The starting design is an antibody Fv set against a DUF559 domain-containing protein from Alphaproteobacteria. All structures and binding outcomes here are computed predictions, with no laboratory measurement behind them.

Target: MYPVRRQISPHAARLRRDMTDVERKLWLAVRNRRLNGFKFRRQATVGPFIVDFLCIEARLIVELDGGQHGETADAPRTAYLEARGFRVLRFWNNDVIESFDGVLECIGRALASR

Starting design: VH: QVQLQESGPGLVKPSETLSLTCTVSGFSVGDHNWHWVRQAPGKGLEWLGVILVSGSTEYNTPFTSRLTISVDTSKNQFSLKLSSVTAADTAVYYCARESDLYLDHWGQGTLVTVSS VL: EIVLTQSPDFQSVTPKEKVTITCRASQSVVFMLHWYQQKPDQSPKLLIKHASQLVSGIPSRFSGSGSGTDFTLTINSLEAEDAATYYCQQGFKYPYTFGQGTKLEIK

Modelled complex:
């Protein structure tokens, strides 16, 4: 996968430009291998889905949710990703805002559990 | 379809070693973290330990001197050895897969009775 | 070691009622608190992961909430098939620990 203008999807490129403040906050903490040396990509394509954050090395997907979609609405997406060997870790946007260090600890723990 | 199946002797004499194997299908045993959990009759769940993808192990404190968890990738299995058993080790033993800090797939469990 | 204390130990409830089970951790586990259901003679079954995330295939009447030290499992409109023992588990650090369990019976 090439990270420059050769992105897999023009849709993925547009979503990166429209990143929310919460997504930006998490991105700034994980970009450039800042979180325990792991490489994250944002707005990455996995099959038919675009995921918020992807760490290929750990096969870890991190998704942020504004509370508009319940767990039931995301179940087919999660099932698809998990069937392909990805781990899917979700946080409410409020978690990132109000418990940011905790969000980073949770992601770090998931990365280290290898 | 992910399936985990415990196997081993259902009866073990005191002071001997309890030995169980978990056979895994649907996933490669080398790609996941694998746990053992037990439940004494009428009691709650007790976490015993884990073997990580790296091969590193973590054991619950009371078991650090008696417990060994290992993986056999050629058979797609992982196993438990608990030495110097007593009647207090009588329990249903479960193997389980960790997905992301939680245990998403469990074996059916096997009862091991420690009795002379 | 992180101790998880559930409340209540036992509850007998009427179908269609709302049931609330709590789990308190002796120190913060952030979001790394998970809920399992165990019916008699069966293996535990994961219901809720990471405090509030409903597992695929679990009925929507189940929900979880909380962070840090105080967590809640809620069953809205209890059904007869929900009679079981419920456990919380923390994955924040080793050793992983479980709550002592909460047994629900249907009146």
């Amino acid at each position: 996968m090439y990270p420059v203008r050769r992105q897999i999807s023009p849709h993925a490129a547009r979503l990166r430009r429209d990143m929310t403040d919460v997504e930006r906050k998490l991105w700034l903490a994980v970009r450039n291998r800042r979180l325990n040396g792991f490489k994250f990509r944002r707005q990455a394509t996995v099959g038919p889905f675009i995921v918020d954050f992807l760490c290929i090395e750990a096969r870890l997907i991190v998704e942020l949710d504004g509370g508009q979609h319940g767990e039931t609405a995301d179940a087919p997406r999660t099932a698809y990703l998990e069937a392909r060997g990805f781990r899917v870790l979700r946080f409410w946007n409020n978690d990132v805002i109000e418990s940011f260090d905790g969000v980073l600890e949770c992601i770090g723990r998931a990365l280290a559990s290898r | 379809q992910v399936q985990l199946q415990e196997s081993g002797p259902g009866l073990v004499k005191p002071s001997e070693t309890l030995s169980l194997t978990c056979t895994v299908s649907g996933f490669s045993v080398g790609d996941h973290n694998w746990h053992w959990v037990r439940q004494a009759p009428g009691k709650g769940l007790e976490w015993l330990g884990v073997i990580l993808v790296s091969g590193s192990t973590e054991y619950n404190t009371p078991f650090t001197s008696r417990l060994t968890i290992s993986v056999d990738t050629s058979k797609n299995q992982f196993s438990l050895k608990l030495s110097s058993v007593t009647a207090a080790d009588t329990a249903v033993y479960y193997c389980a897969r960790e997905s992301d800090l939680y245990l998403d797939h469990w074996g059916q469990g096997t009862l091991v009775t420690v009795s002379s | 070691e992180i101790v998880l204390t559930q409340s209540p130990d036992f509850q007998s409830v009427t179908p269609k009622e709302k049931v609330t089970i709590t789990c308190r951790a002796s120190q913060s586990v952030v979001f790394m608190l998970h809920w399992y259901q165990q019916k008699p003679d069966q293996s535990p079954k994961l219901l809720i992961k990471h405090a509030s995330q409903l597992v695929s295939g679990i009925p929507s009447r189940f929900s979880g909430s909380g962070s840090g030290t105080d967590f809640t499992l809620t069953i809205n409109s209890l059904e007869a098939e929900d009679a079981a023992t419920y456990y919380c588990q923390q994955g924040f650090k080793y050793p992983y620990t479980f709550g002592q369990g909460t047994k629900l019976e249907i009146k």

The binder's heavy and light chains are marked HC and LC, and residues without a chain label belong to the target. Numbering is sequential along each chain.

At the outset, the light chain makes most of the contacts. Its third loop surrounds Arg109, on a target helix: LC Tyr94 lies against the arginine, while LC Tyr96 and the backbone of LC Phe92 hydrogen-bond to it. LC Phe31 rests on Phe91, and framework residue LC Lys49 forms a salt bridge with Glu82. HC Val53 meets Arg114.

## Mutant 1: LC F31E

Glutamate replaces LC Phe31, the CDR-L1 ring that rests on Phe91. The mutant ranks worse than the start and is dropped. It has no reliable predicted pose, though an acid may be unwelcome so near Asp95.

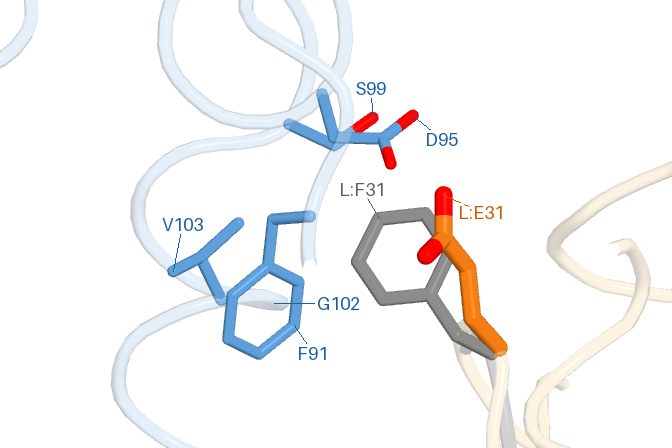
LC F31E is overlaid on the earlier pose near Phe91 and Asp95, with the old side chain gray, the new one orange and target residues blue. Only one of the repeated predictions is pictured each time, with dashes for its possible hydrogen bonds; only those that persist from model to model count as bonds in the text.

## Mutant 2: HC L101W

HC Leu101 in CDR-H3, which grazes Arg109, becomes tryptophan. This ranks worse, and the start remains the working design. The binder cannot be placed with confidence, so crowding by the large ring is only a possible explanation.

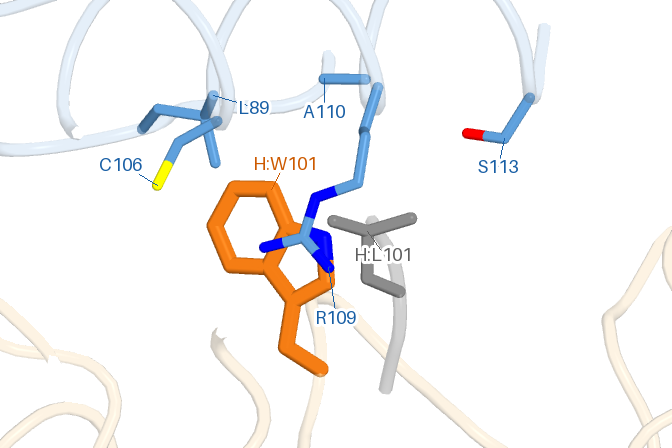
HC L101W is shown with Leu89, Cys106, Arg109 and Ala110.

## Mutant 3: LC F31N

LC Phe31 trades its ring against Phe91 for a small amide. The result ranks far better and becomes the working design.

LC Asn31 hydrogen-bonds to the backbone of Arg90, in a target strand, and the pose shifts. HC Asp31 now lies against Arg114 and forms a salt bridge with it, HC Leu101 reaches Cys106, and HC Val53 leaves Arg114. This strand seems to reward a suitable polar partner, although the new pose may share the credit.

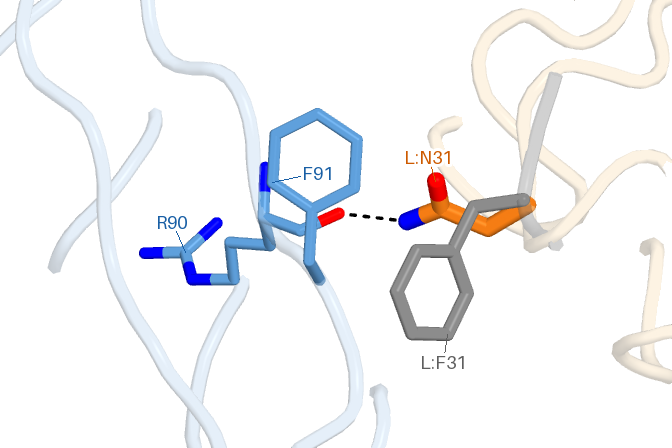
LC F31N appears beside Arg90 and Phe91, with the old binder overlaid on the new pose.

## Mutant 4: LC S52T

LC Ser52 in CDR-L2 only brushes Glu71, and threonine adds a methyl group. The ranking is about the same, so serine stays. LC Thr52 sits more closely against Glu71, apparently to little effect.

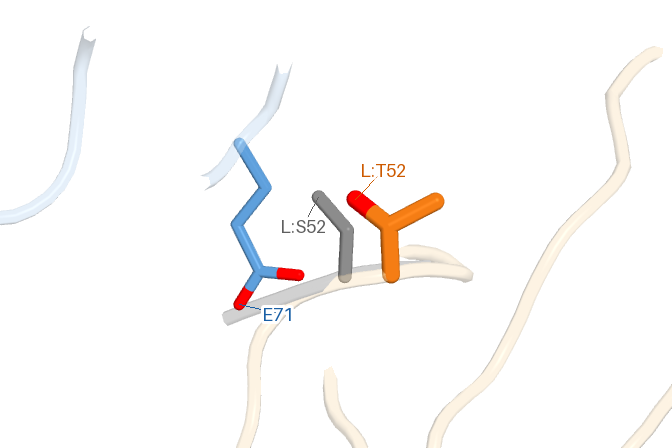
LC S52T is shown beside Glu71.

## Mutant 5: HC H32W/N33Q, LC H50M

These positions make only light contact: HC His32 with Arg114 and HC Asn33 with Arg109 and Ser113, both from CDR-H1, and LC His50 with Val88 and Leu89 from CDR-L2. The combination ranks far worse and is discarded.

HC Trp32 settles against Arg114 and LC Met50 against Leu89, while HC Gln33 skims Arg109, Ala112 and Ser113. These contacts do not explain the loss, and no single substitution can be blamed.

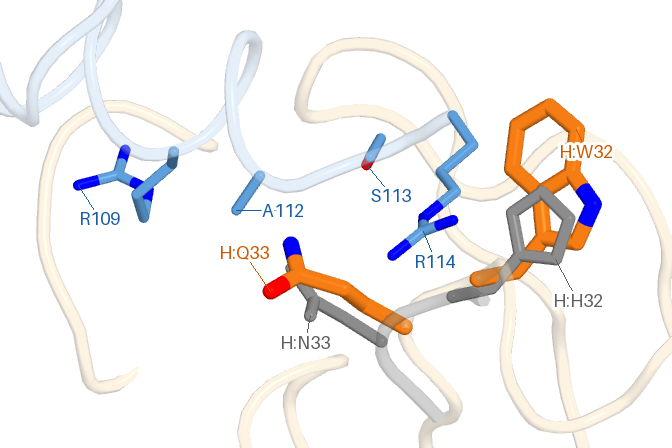
HC H32W/N33Q appears with Arg109, Ala112, Ser113 and Arg114.

## Mutant 6: LC Y96R

Arginine replaces LC Tyr96, a CDR-L3 hydrogen-bond partner of Arg109. Ranking far worse, the mutant is set aside. No dependable pose emerges, but repulsion between the new arginine and Arg109 is a plausible cause.

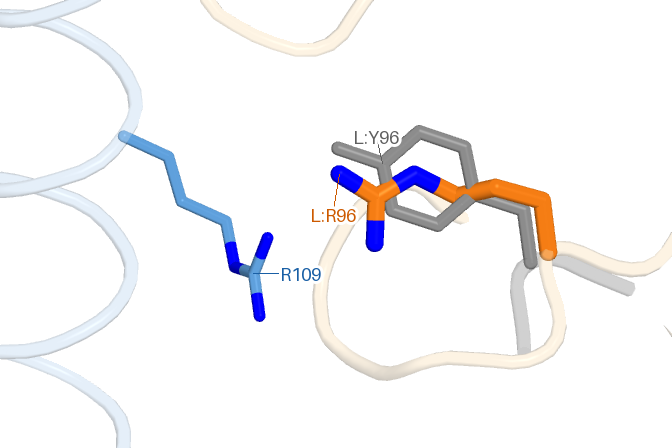
LC Y96R is shown beside Arg109.

## Mutant 7: HC N33T, LC H50M/S52H

The old contacts are all glancing: HC Asn33 with Arg109 and Ser113, LC His50 with Val88 and Leu89, and LC Ser52 with Glu71. This set ranks worse and is not kept.

LC Met50 leans on Leu89, and LC His52 meets Glu71 with a hydrogen bond. However, HC Thr33 grazes only Ser113, and HC Asp31 loses its close fit against Arg114. The heavy-chain losses may outweigh the light-chain gains.

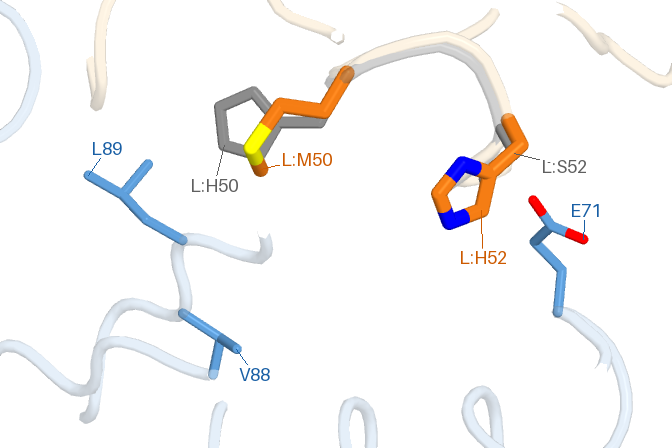
LC H50M/S52H appears with Glu71, Val88 and Leu89.

## Mutant 8: HC H32Y/S99Y, LC K93Q

HC His32 brushes Arg114, HC Ser99 in CDR-H3 has no consistent partner, and LC Lys93 in CDR-L3 just reaches Arg109. Together the substitutions rank better, and all three enter the working design.

HC Tyr32 lies against Arg114 and HC Tyr99 against Arg87, while LC Gln93 stays marginal. HC Val53 picks up Ser113 and HC Leu101 adds Leu89 and Ala110, although HC Asp100 loses a salt bridge with Arg87. Aromatic rings suit arginine's flat guanidinium group, which may explain the gain, but the individual effects cannot be separated.

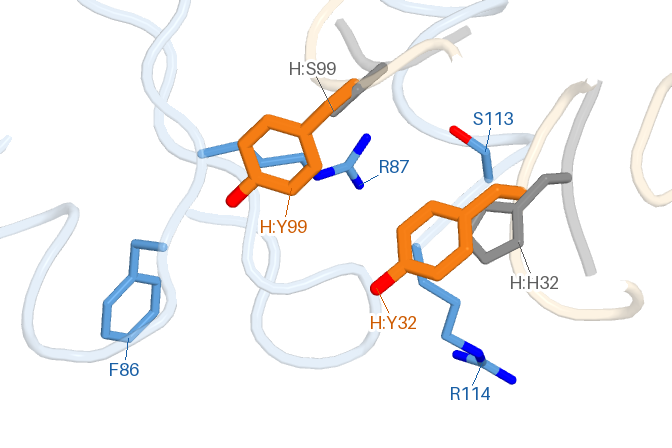
HC H32Y/S99Y is shown with Phe86, Arg87, Ser113 and Arg114.

## Mutant 9: HC D100F

HC Asp100 in CDR-H3 rests against Arg87, close to the like charge of Glu82. With phenylalanine here the design ranks far worse, so aspartate stays. The pose is uncertain, and a bulky nonpolar ring may simply not fit these charged surroundings.

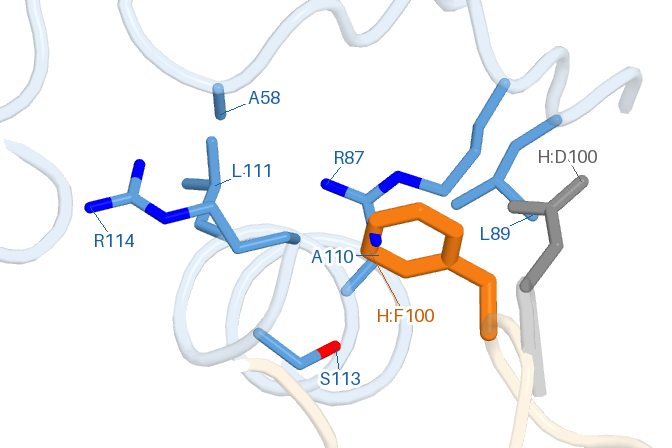
HC D100F is overlaid on the earlier pose near Arg87, Leu89 and Ala110.

## Mutant 10: LC Q93R

LC Gln93, at the fringe of Arg109, becomes arginine. The ranking hardly moves, and glutamine is retained. The new side chain is just as peripheral, which suggests that this position contributes little.

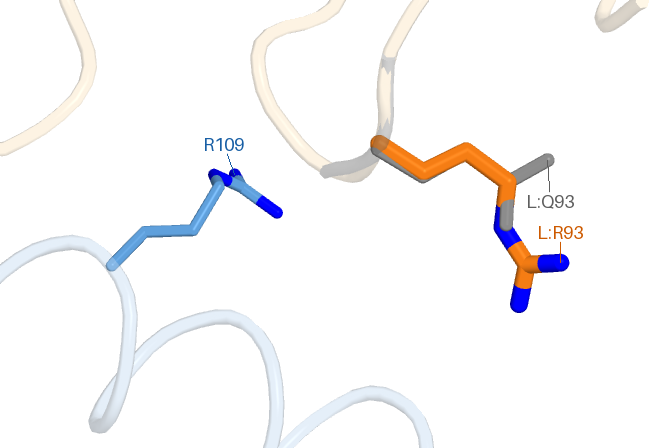
LC Q93R appears beside Arg109.

## Mutant 11: HC N33Q/D100L, LC F92Y

HC Asn33 skims Arg109 and Ser113, and HC Asp100 touches Arg87 near Glu82. LC Phe92 covers Gly102 and Cys106 while its backbone bonds to Arg109. The mutant ranks far worse and is dropped.

There is no trustworthy pose to interpret. Leucine may be as poorly suited to HC position 100 as phenylalanine, but either accompanying substitution could also be responsible.

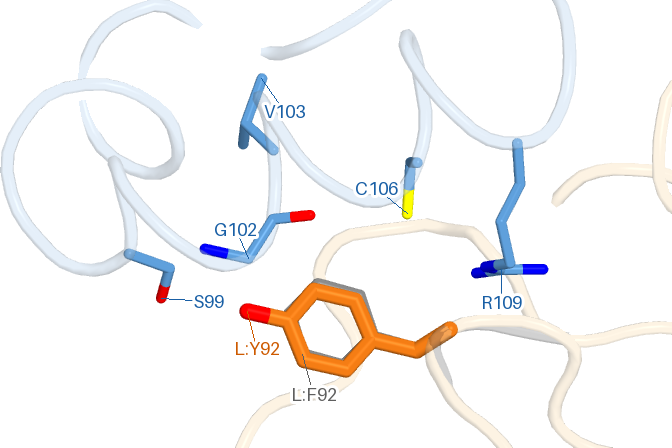
LC F92Y is overlaid on the earlier pose near Gly102, Cys106 and Arg109.

## Mutant 12: LC Y96S

LC Tyr96, hydrogen-bonded to Arg109, shrinks to serine. This ranks about level with the working design, which keeps its tyrosine.

LC Ser96 makes no lasting contact, but Arg109 gains a salt bridge with HC Glu98 and a hydrogen bond with LC Tyr94. HC Asp100 pairs with Arg87 again, while HC Val53 leaves Ser113 and HC Leu101 leaves Ala110. Other partners seem able to compensate, so the trouble with LC Y96R is probably the added arginine more than the missing tyrosine.

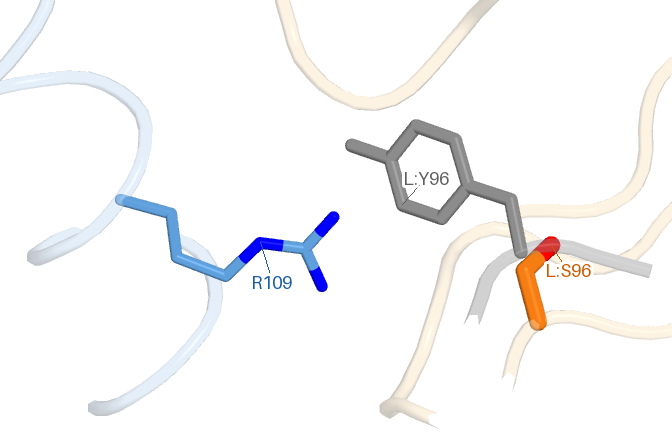
LC Y96S is shown beside Arg109.

## Mutant 13: LC F92I

Isoleucine replaces the LC Phe92 ring that lies over Gly102 and Cys106. The design ranks far worse, and phenylalanine stays.

LC Ile92 touches the same residues and keeps the backbone bond to Arg109. LC Asn31 gains contact with Phe91 and LC Met32 with Cys106, while HC Val53 loses Ser113 and HC Leu101 loses Leu89. These exchanges hardly explain so large a drop. A flat ring may fit the helix surface at glycine better than a branched side chain does.

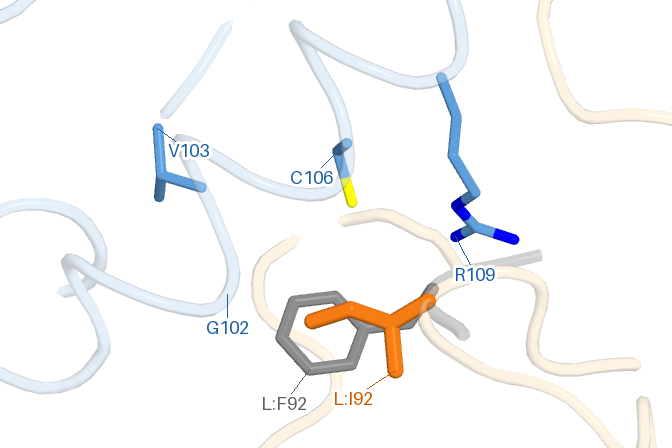
LC F92I appears with Gly102, Val103, Cys106 and Arg109.

## Mutant 14: HC Y99S, LC N31I/F92Y

HC Tyr99 rests on Arg87, LC Asn31 bonds to the Arg90 backbone, and LC Phe92 covers Gly102 and Cys106. Changing all three ranks far worse, and none of the substitutions is kept.

HC Ser99 only brushes Ser113 and Arg114. LC Ile31 meets Leu89 and Phe91, but its side chain cannot hydrogen-bond. LC Tyr92 keeps the old contacts and adds Glu105. Among other rearrangements, HC Asp31 loses a backbone bond with Arg114. The lost backbone bonds and the missing ring at Arg87 are all plausible causes.

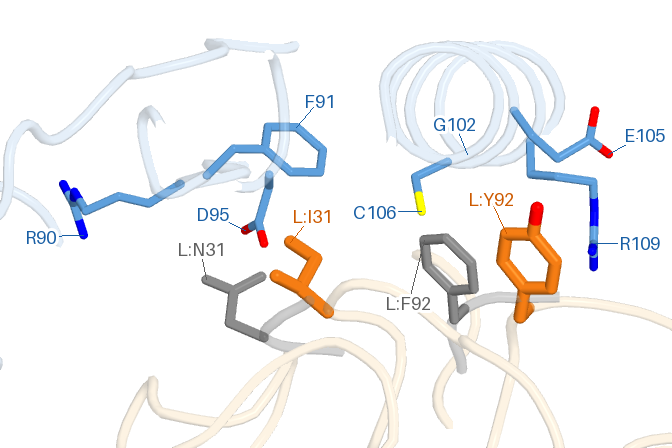
LC N31I/F92Y is shown with Arg90, Phe91, Gly102, Glu105 and Cys106.

## Mutant 15: HC D100E

HC Asp100, against Arg87 and near Glu82, is lengthened to glutamate. The rank is essentially unchanged, so the working design stands. HC Glu100 still touches Arg87, and any repulsion from Glu82 presumably persists. HC Leu101 slips away from Leu89 and Ala110.

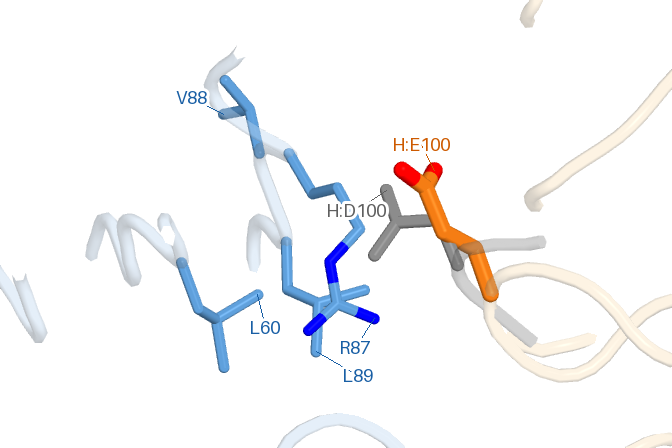
HC D100E appears with Arg87, Val88 and Leu89.

## Mutant 16: HC D100N

The same aspartate beside Arg87 and Glu82 now becomes its neutral amide. This ranks better and is carried forward.

HC Asn100 keeps the Arg87 contact and adds a hydrogen bond to the backbone of Val88. Asparagine probably suits the site because it removes the charge that glutamate retains while staying small and polar, unlike phenylalanine or leucine.

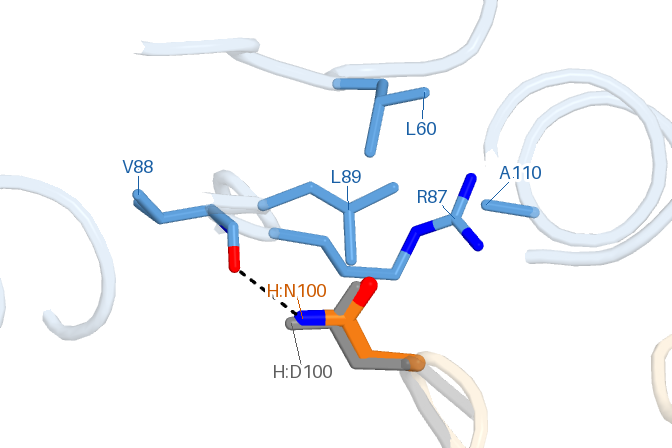
HC D100N appears with Arg87, Val88, Leu89 and Ala110.

## Mutant 17: LC N31R

Arginine replaces LC Asn31, the partner of the Arg90 backbone. The two designs rank about equally, and asparagine stays.

LC Arg31 forms salt bridges with Asp65 and Glu71 and lies along Arg90 and Trp92. HC Tyr99 also reaches Arg114, and LC Met32 reaches Leu89. These gains may offset the lost hydrogen bond, and the nearby acids fit the poor showing of glutamate here.

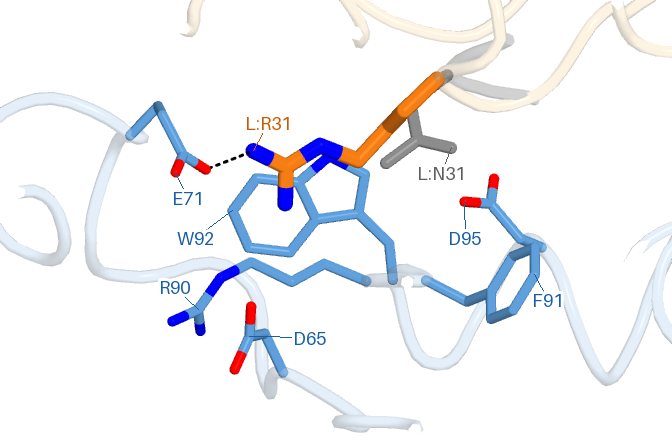
LC N31R is shown with Asp65, Glu71, Arg90 and Trp92.

## Mutant 18: LC V30I/S52T/Q53E

LC Val30 in CDR-L1 sits against Phe91 and Asp95. In CDR-L2, LC Ser52 grazes Glu71, and LC Gln53 skims Thr78, Glu82 and Arg90. The mutant ranks much the same and is not adopted.

LC Ile30 keeps valine's partners, LC Thr52 has no stable contact, and LC Glu53 only brushes Arg90. HC Asn100 adds contact with Leu89, and LC Met32 with Cys106. The substitutions appear too conservative or peripheral to matter, though opposing effects could cancel.

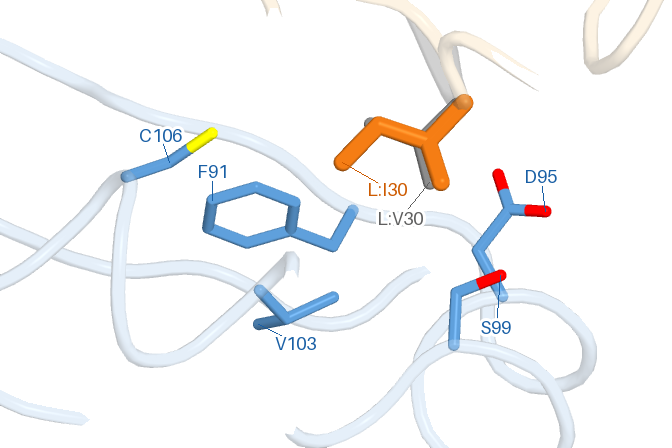
LC V30I is shown with Phe91, Asp95 and Val103.

## What this target wants from a binder

The best design overall is mutant 16, which carries HC H32Y/S99Y/D100N and LC F31N/K93Q. It ranks far better than the start, and its interface is predicted with confidence.

Final design: VH: QVQLQESGPGLVKPSETLSLTCTVSGFSVGDYNWHWVRQAPGKGLEWLGVILVSGSTEYNTPFTSRLTISVDTSKNQFSLKLSSVTAADTAVYYCAREYNLYLDHWGQGTLVTVSS VL: EIVLTQSPDFQSVTPKEKVTITCRASQSVVNMLHWYQQKPDQSPKLLIKHASQLVSGIPSRFSGSGSGTDFTLTINSLEAEDAATYYCQQGFQYPYTFGQGTKLEIK

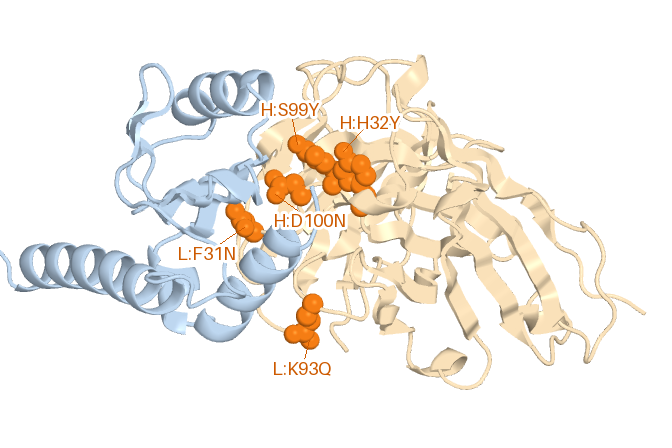
The final complex shows the target in pale blue and the binder in pale orange, with side chains that differ from the start as orange spheres.

Along the target strand, the predictions favor small amides that hydrogen-bond to the backbone: LC Asn31 at Arg90 and HC Asn100 at Val88. Each is supported by a single substitution. Nonpolar side chains fill in around them, with LC Val30 and LC Met32 on Phe91 and HC Leu101 between Leu89 and the helix, while LC Lys49 pairs with Glu82.

On the helix, the favored arrangement puts LC Phe92 over Gly102 and Cys106 and surrounds Arg109 with CDR-L3 backbone and tyrosines. HC Asp31 and HC Tyr32 hold Arg114, and HC Tyr99 covers Arg87, although the benefit of those two tyrosines is seen only in combination.

The predictions tolerate arginine at LC 31 or LC 93, threonine at LC 52 and serine at LC 96. They disfavor glutamate or phenylalanine at LC 31, isoleucine at LC 92, arginine at LC 96, a large nonpolar residue at HC 100 and tryptophan at HC 101.